# Binder mutations against a DUF722 domain-containing protein

Target, a DUF722 domain-containing protein: MADRIDSILRDYFSGRLELKIKQREYEIRNDRGPTDENIGGGKALNKHNRPVEDMRIRIDEDGYYKKLMKQKEDIERWIATFEPEKQKVVRYYYASKAVTWTKVAQQFHISESTAKSWRVEIKHILATVL

Starting minibinder: MSRSREERAEESAREYDERYPGYEVFVMPGEKSESATRDFAEEMYRLASKKFPNAKVEVVRDPEVPPGAPYPFFVVVIWRPQ

A model of the two together, with the target as the first chain:
């Protein structure tokens, strides 16, 4: 069963996290808020011909957008600290739900046990910093 | 009966997972109307296809929303990771 760190890694390496980030940008540009913003119903604070710079500020200050961006940046920073082969294995495994440990072992010419241990090692570090 | 919109979106994602093995799926709520939803879907297609040339986007009716009620659609993004 996947845990929280598995879900975070899968979101990042599959491309889903980037789509979530772009979805939130779209929501802010079009004055859509999340469900919990019932005051104003996702309405923009001010409609006075906001320039593009003002919209970028609104996006960058959004709490949820910041959370998604921090998650992305933290993964990128900490994954980069591992040996390149370990990075490639984790990237390959989490890129798609269709990737099995048999495929990983074949692709990288390592045992399934070794590949799983590298995943555990990376998850252990990420659990302390995410 | 009283399933949340999020639960219905998750069910739609599972249906797409079965239909498109090897693809990733992201199901989002649509806009208030069909035309607004299709505008949103087109924007998501532009964004997704920049990163994933094989991306597809579909507008799918939420089967539990009655005719005439607002928010009748989901937007589904489908892609094969690289």
């Amino acid at each position: 069963m996947a845990d929280r760190i598995d879900s975070i890694l899968r979101d990042y390496f599959s491309g889903r996290l980037e789509l979530k980030i772009k979805q939130r940008e779209y929501e802010i540009r079009n004055d859509r808020g999340p469900t919990d913003e019932n005051i104003g119903g996702g309405k923009a604070l001010n409609k006075h011909n906001r320039p593009v710079e003002d919209m970028r500020i609104r996006i960058d200050e959004d709490g949820y957008y910041k959370k998604l961006m921090k998650q992305k940046e933290d993964i990128e920073r900490w994954i980069a600290t591992f040996e390149p082969e370990k990075q490639k294995v984790v990237r390959y495994y989490y890129a798609s739900k269709a990737v099995t440990w048999t495929k990983v072992a074949q692709q990288f010419h390592i045992s399934e046990s070794t590949a799983k241990s590298w995943r555990v090692e990376i998850k252990h570090i990420l659990a302390t910093v995410l | 009966m009283s399933r949340s919109r999020e639960e219905r979106a998750e069910e739609s994602a599972r249906e797409y997972d079965e239909r498109y093995p090897g693809y990733e799926v992201f199901v989002m709520p649509g806009e208030k109307s069909e035309s607004a939803t299709r505008d949103f879907a087109e924007e998501m297609y532009r964004l997704a296809s920049k990163k994933f040339p094989n991306a597809k986007v579909e507008v799918v009716r939420d089967p539990e929303v009655p005719p005439g009620a607002p928010y009748p659609f989901f937007v589904v993004v489908i892609w094969r990771p690289q």

All structures and binding effects described here come from computation, not measurement.

## Strand 1 and the binder's helices

What does F26→P do in strand 1 of the binder?

Prediction: It gives a far poorer predicted binder than the starting sequence, which remains the template (the best design so far, on which each mutation is made). F26 rests against target R16, L19 and K20, whereas the proline design cannot be placed reliably on the target. Proline removes both the aromatic ring and a backbone NH, so it probably disturbs the strand as well as the packing.

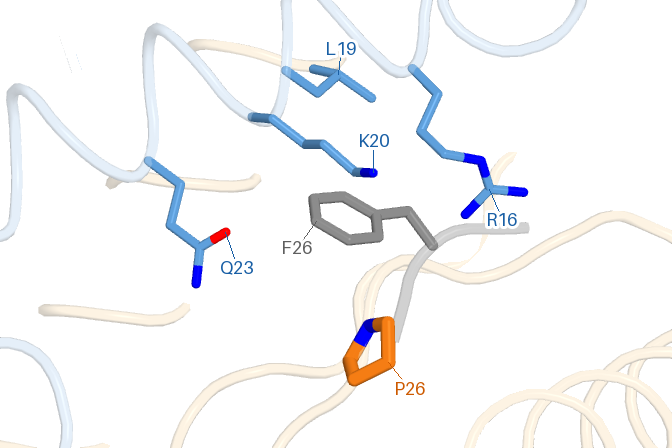
F26→P laid onto the template's pose, with the old side chain in gray, the new one in orange and target R16, L19, K20 and Q23 in blue. Only one of the repeated predictions is pictured each time, with dashes for its possible hydrogen bonds; the text goes by what most predictions agree on, which may be fewer bonds.

How does E43→M fare in helix 2?

Prediction: It comes out behind the template. Glutamate and methionine both lie against target Y26, so the contacts do not explain the drop. Added hydrophobicity alone seems insufficient here.

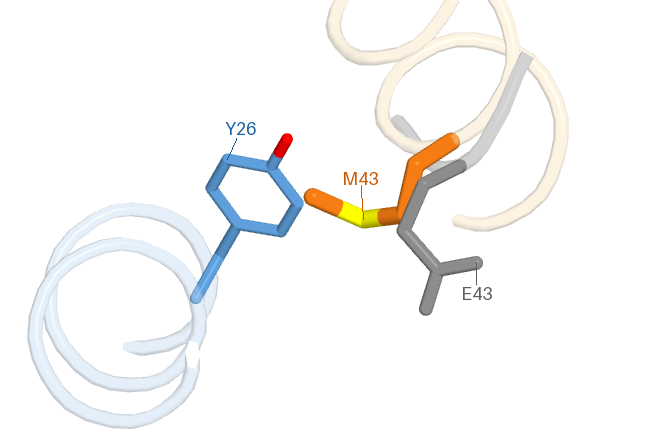
E43→M beside target Y26.

What if F26→E puts a negative charge on strand 1?

Prediction: The design is about level with the template, which keeps F26. Glutamate gives up the packing with target L19 and K20, but stays against R16 and forms a salt bridge with it. That charge pairing may compensate for the lost nonpolar contact.

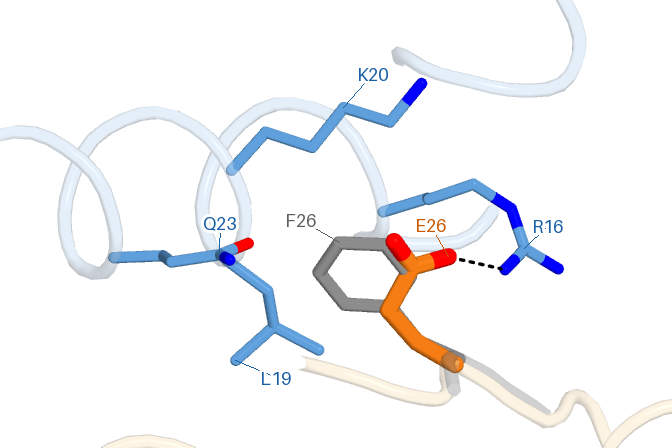
F26→E with target R16, L19, K20 and Q23.

Does D17→P in helix 1 make a difference?

Prediction: Computed binding is essentially unchanged, and D17 stays. The aspartate's salt bridge to target K97 disappears, proline finds no lasting partner, and binder P81 loses touch with target S96. These contacts appear dispensable, and even proline, which often disrupts helices, is tolerated.

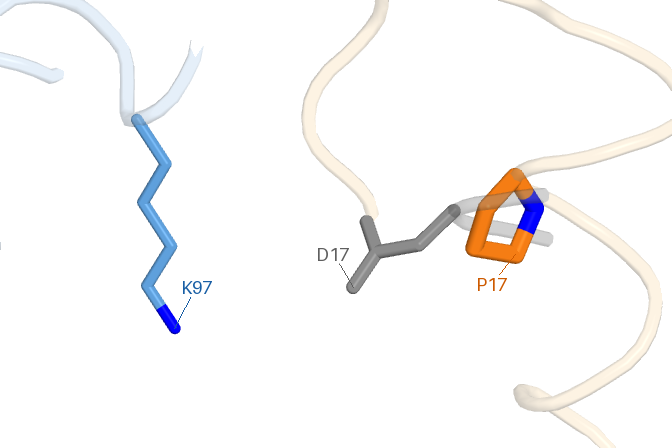
D17→P near target K97.

What follows from reversing a charge in helix 2 with E43→R?

Prediction: The mutation is predicted to destabilize the complex greatly. E43 leans on target Y26, but with arginine no dependable bound arrangement emerges. A positive charge may be unwelcome near target K22, although there are no new contacts to check that idea against.

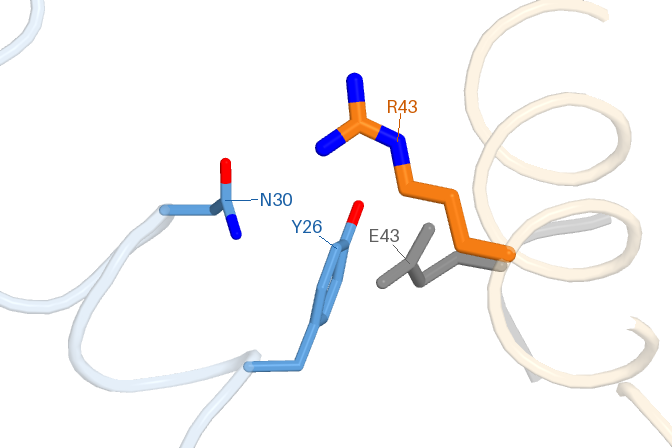
E43→R with target Y26 and N30.

## Strand 1 and the loop that follows it

What about the same reversal in a loop, E31→R?

Prediction: This design is a better predicted binder and becomes the template. E31 only grazes target Y26, while arginine lies along both Y26 and E27. Binder M44 also gains contact with target Q23. Arginine's longer reach probably helps, and a positive charge should suit the neighborhood of E27 better than a negative one.

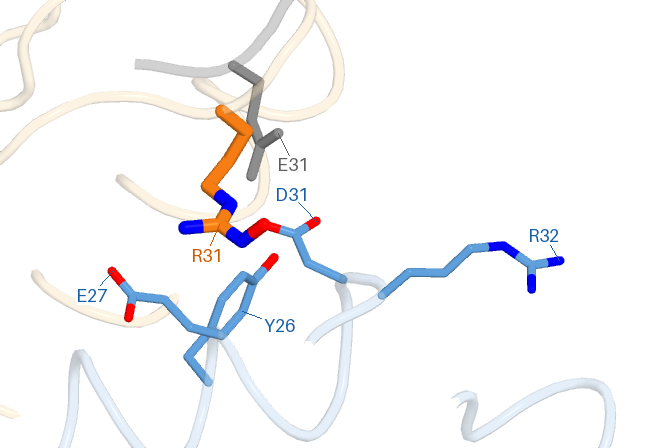
E31→R with target Y26, E27, D31 and R32.

With R31 in place, what is the effect of F26→G?

Prediction: It falls far behind the template. Where the ring covers target R16, L19 and K20, glycine hardly reaches R16. Removing the side chain likely leaves this patch uncovered and may also loosen strand 1.

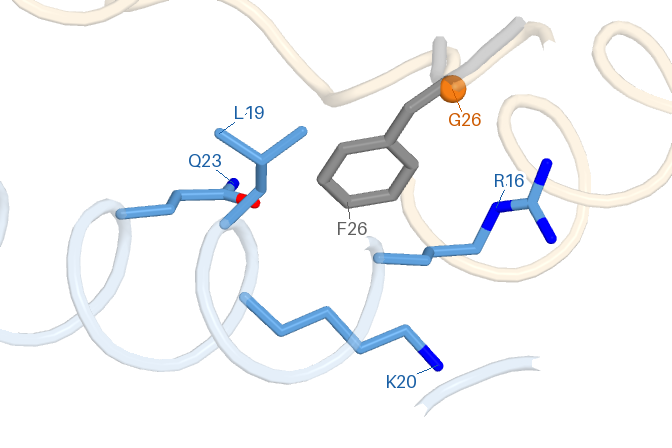
F26→G opposite target R16, L19, K20 and Q23.

How does strand 1 respond to the shorter acid of E24→D?

Prediction: The design is far inferior by the score. In the template, E24 touches target S14, forms a salt bridge with R16 and hydrogen-bonds to the backbone of K97. Aspartate retains only the salt bridge. Glutamate's extra methylene apparently provides the reach to engage the target's helix and loop together.

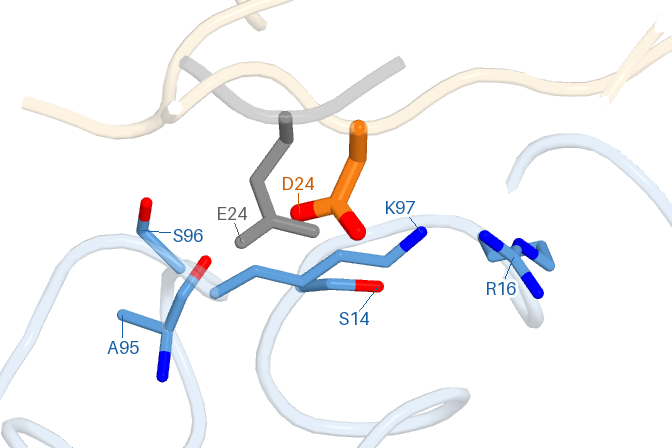
E24→D among target S14, R16, A95, S96 and K97.

Where does a neutral amide, F26→Q, leave the design?

Prediction: It is a poorer predicted binder. Glutamine lies against target R16 and hydrogen-bonds to it, but lacks the ring's contacts with L19 and K20. Binder M44 also parts from target K22. Since glutamate is tolerated on the earlier template, a neutral hydrogen bond may repay the lost packing less fully than a salt bridge does.

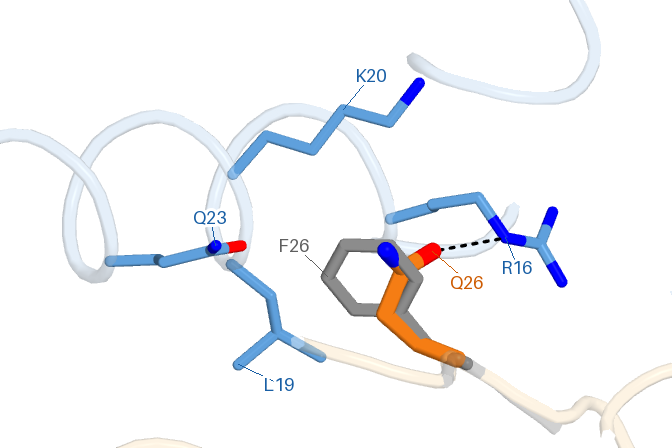
F26→Q facing target R16, L19, K20 and Q23.

## Helix 2 and strand 1 along the target helix

What happens with L47→V in helix 2?

Prediction: The mutation is predicted to stabilize the complex, and V47 joins R31 in the template. Leucine contacts target K22, whereas valine contacts both K22 and L19. The more compact side chain may let helix 2 settle more snugly against the target's leucine and the nonpolar stem of its lysine.

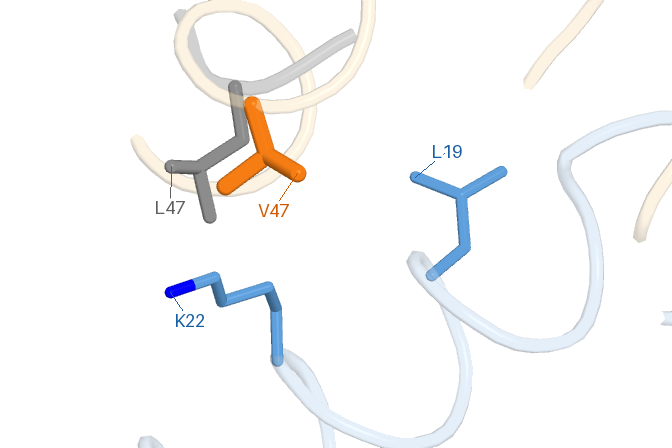
L47→V beside target L19 and K22.

How does an acid sit in the same helix, as M44→E?

Prediction: The design comes out far behind. M44 nestles against target K22 and Q23, while the glutamate design has no trustworthy placement on the target. The likely cost is burying a charge where a nonpolar side chain fits, even with a lysine nearby.

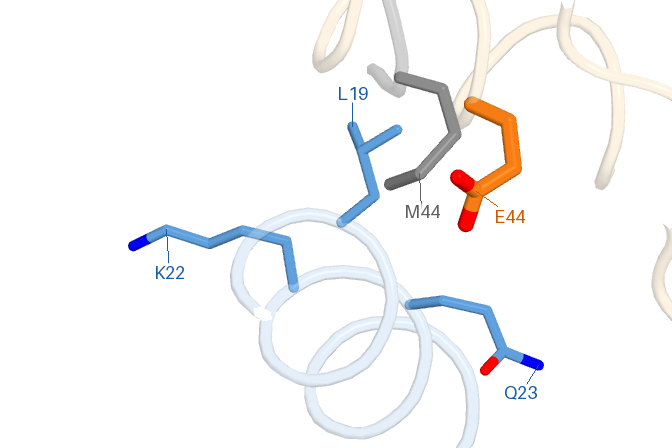
M44→E with target L19, K22 and Q23.

What does M28→F bring to strand 1?

Prediction: It makes a much poorer predicted binder. Methionine meets only target Q23; phenylalanine reaches L19 and K20 too, but the binder shifts. Binder E24 gains packing with target S96 and K97, as does binder M44 with target L19. Meanwhile, E24 loses target S14 and its salt bridge to R16, and binder V25 loses its backbone hydrogen bond to that arginine. The rigid ring seems to win new packing at the expense of the strand's anchoring.

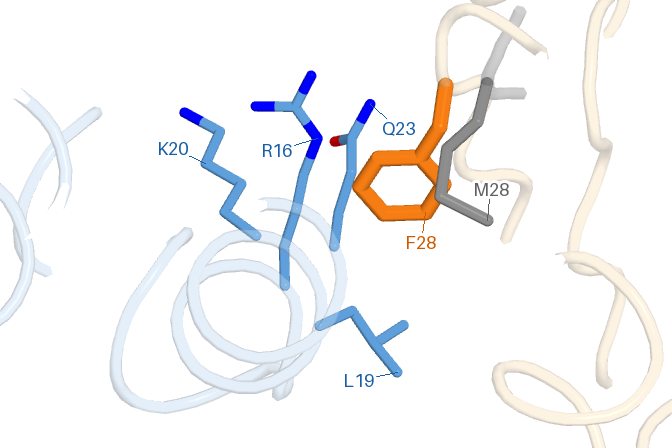
M28→F with target R16, L19, K20 and Q23.

How does an aromatic ring in helix 2, E43→Y, compare?

Prediction: It comes out ahead, so the template now carries R31, Y43 and V47. Tyrosine keeps glutamate's contact with target Y26, adds packing against K22 and hydrogen-bonds to the K22 backbone. Binder M44 trades target K22 for L19. A broad, flat ring may fill the space between K22 and Y26, a helical turn apart, in a way that flexible methionine and arginine do not.

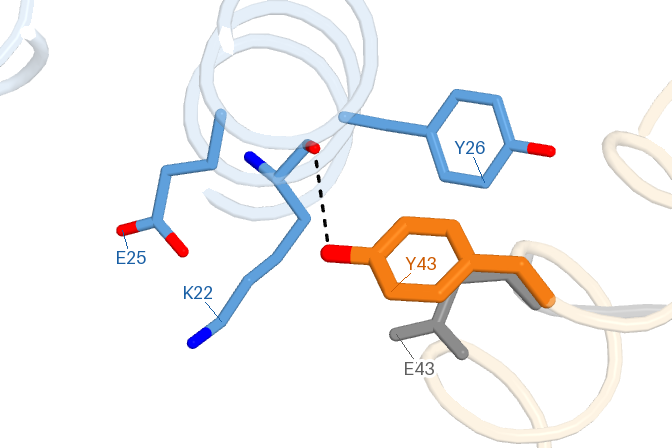
E43→Y with target K22, E25 and Y26.

And if that ring gives way to an aliphatic side chain, Y43→L?

Prediction: The change is predicted to destabilize the complex substantially. Leucine still touches target Y26 but loses both the packing and the hydrogen bond with K22. Binder F40 loses its backbone hydrogen bond to target Y26, and binder M44 exchanges target Q23 for K22. As with methionine, nonpolar character seems inadequate without the ring's shape.

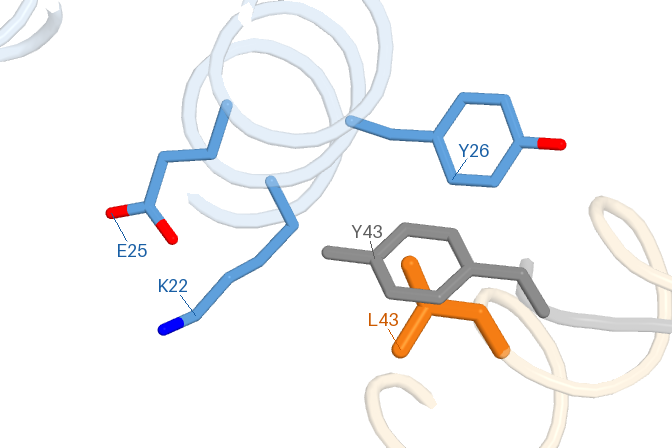
Y43→L beside target K22, E25 and Y26.

## Strand 3, the loop before strand 1, and helix 2

What is the result of W79→L in strand 3?

Prediction: The design is inferior by the score. Tryptophan spreads over target S14, R16 and L19 and hydrogen-bonds to the S14 backbone, while leucine merely brushes S14 and L19. Binder E24 picks up target S96 but loses its R16 salt bridge, binder F26 leaves target K20, and binder Y43 loses its hydrogen bond to target K22. The large indole, with its NH donor, probably helps hold the wider interface in register.

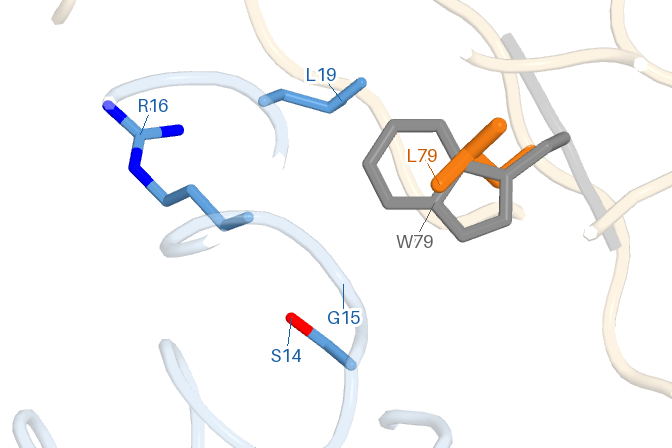
W79→L with target S14, G15, R16 and L19.

What comes of adding a side chain to a binder loop with G22→S?

Prediction: It ends up far behind the template. Glycine has only glancing contact with target S96 and A98. Serine hydrogen-bonds to S96, but the binder moves, bringing its K51 against target E18. Binder D17 loses its salt bridge to target K97, binder M28 its contact with target Q23, and binder Y43 its hydrogen bond to target K22. The loop may depend on glycine's small size or unusual backbone angles.

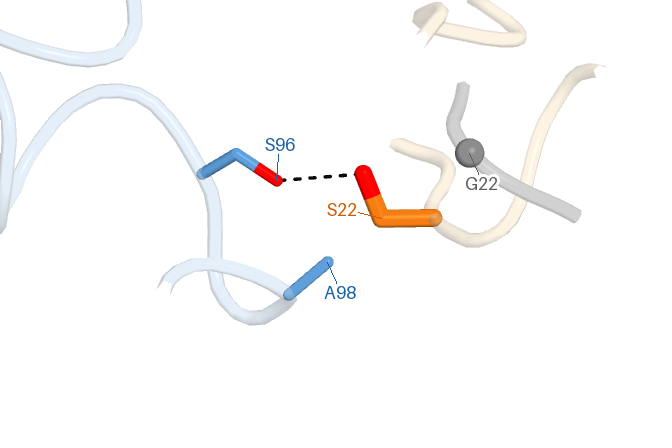
G22→S near target S96 and A98, with the template laid onto the new pose.

What does removing a hydroxyl with Y43→F do?

Prediction: The two designs are about even, and the template keeps Y43. Phenylalanine preserves the packing with target K22 and Y26 but cannot make the hydrogen bond to the K22 backbone. Binder W79 also loses its packing with target S14. Set beside the leucine result, this suggests that the ring supplies most of tyrosine's benefit.

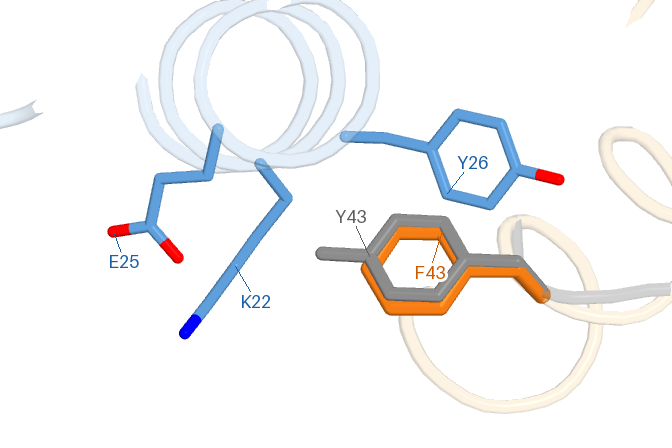
Y43→F with target K22, E25 and Y26.

## The whole interface

The best design overall combines E31→R, E43→Y and L47→V. It is a far better predicted binder than the starting sequence, and its interface is modelled with confidence.

Its sequence: MSRSREERAEESAREYDERYPGYEVFVMPGRKSESATRDFAEYMYRVASKKFPNAKVEVVRDPEVPPGAPYPFFVVVIWRPQ

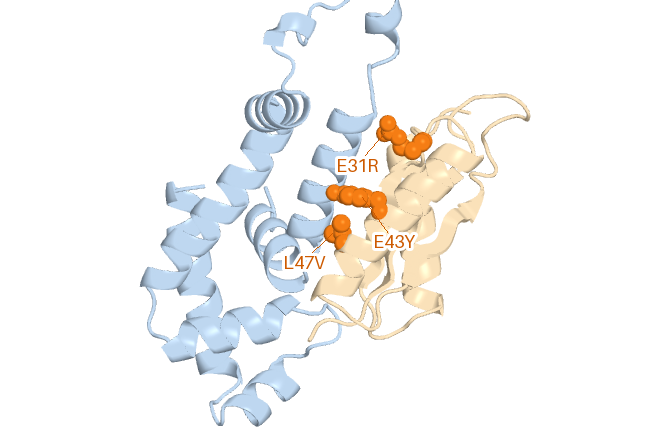
The final complex, with the target in pale blue, the binder in pale orange and the mutated side chains R31, Y43 and V47 as orange spheres.

What does this target want from a binder?

The predictions favor close packing along the target helix that presents R16, L19, K20, K22, Q23 and Y26. On binder helix 2, that means tyrosine or phenylalanine at 43, methionine rather than an acid at 44, and compact valine at 47, although in the final complex valine retains only its contact with target K22. In the nearby loop, arginine is preferred to glutamate at 31, where it ends up hydrogen-bonded to the backbone of target N30.

On the binder's strands, the predictions favor glutamate's full length at 24, flexible methionine at 28 and tryptophan at 79. Position 26 accepts either phenylalanine for broad packing or, on the starting template, glutamate to pair with target R16. Binder V25, F40, F52, V77 and P81 also contact the target, but their preferences are untested, and the salt bridge from D17 appears optional.

The binder mutations to avoid, by these predictions, are proline, glycine or glutamine at 26, methionine, arginine or leucine at 43, aspartate at 24, glutamate at 44 and leucine at 79. Phenylalanine at 28 and serine at 22 are also disfavored: each gains local contact while the binder shifts away from interactions it already has.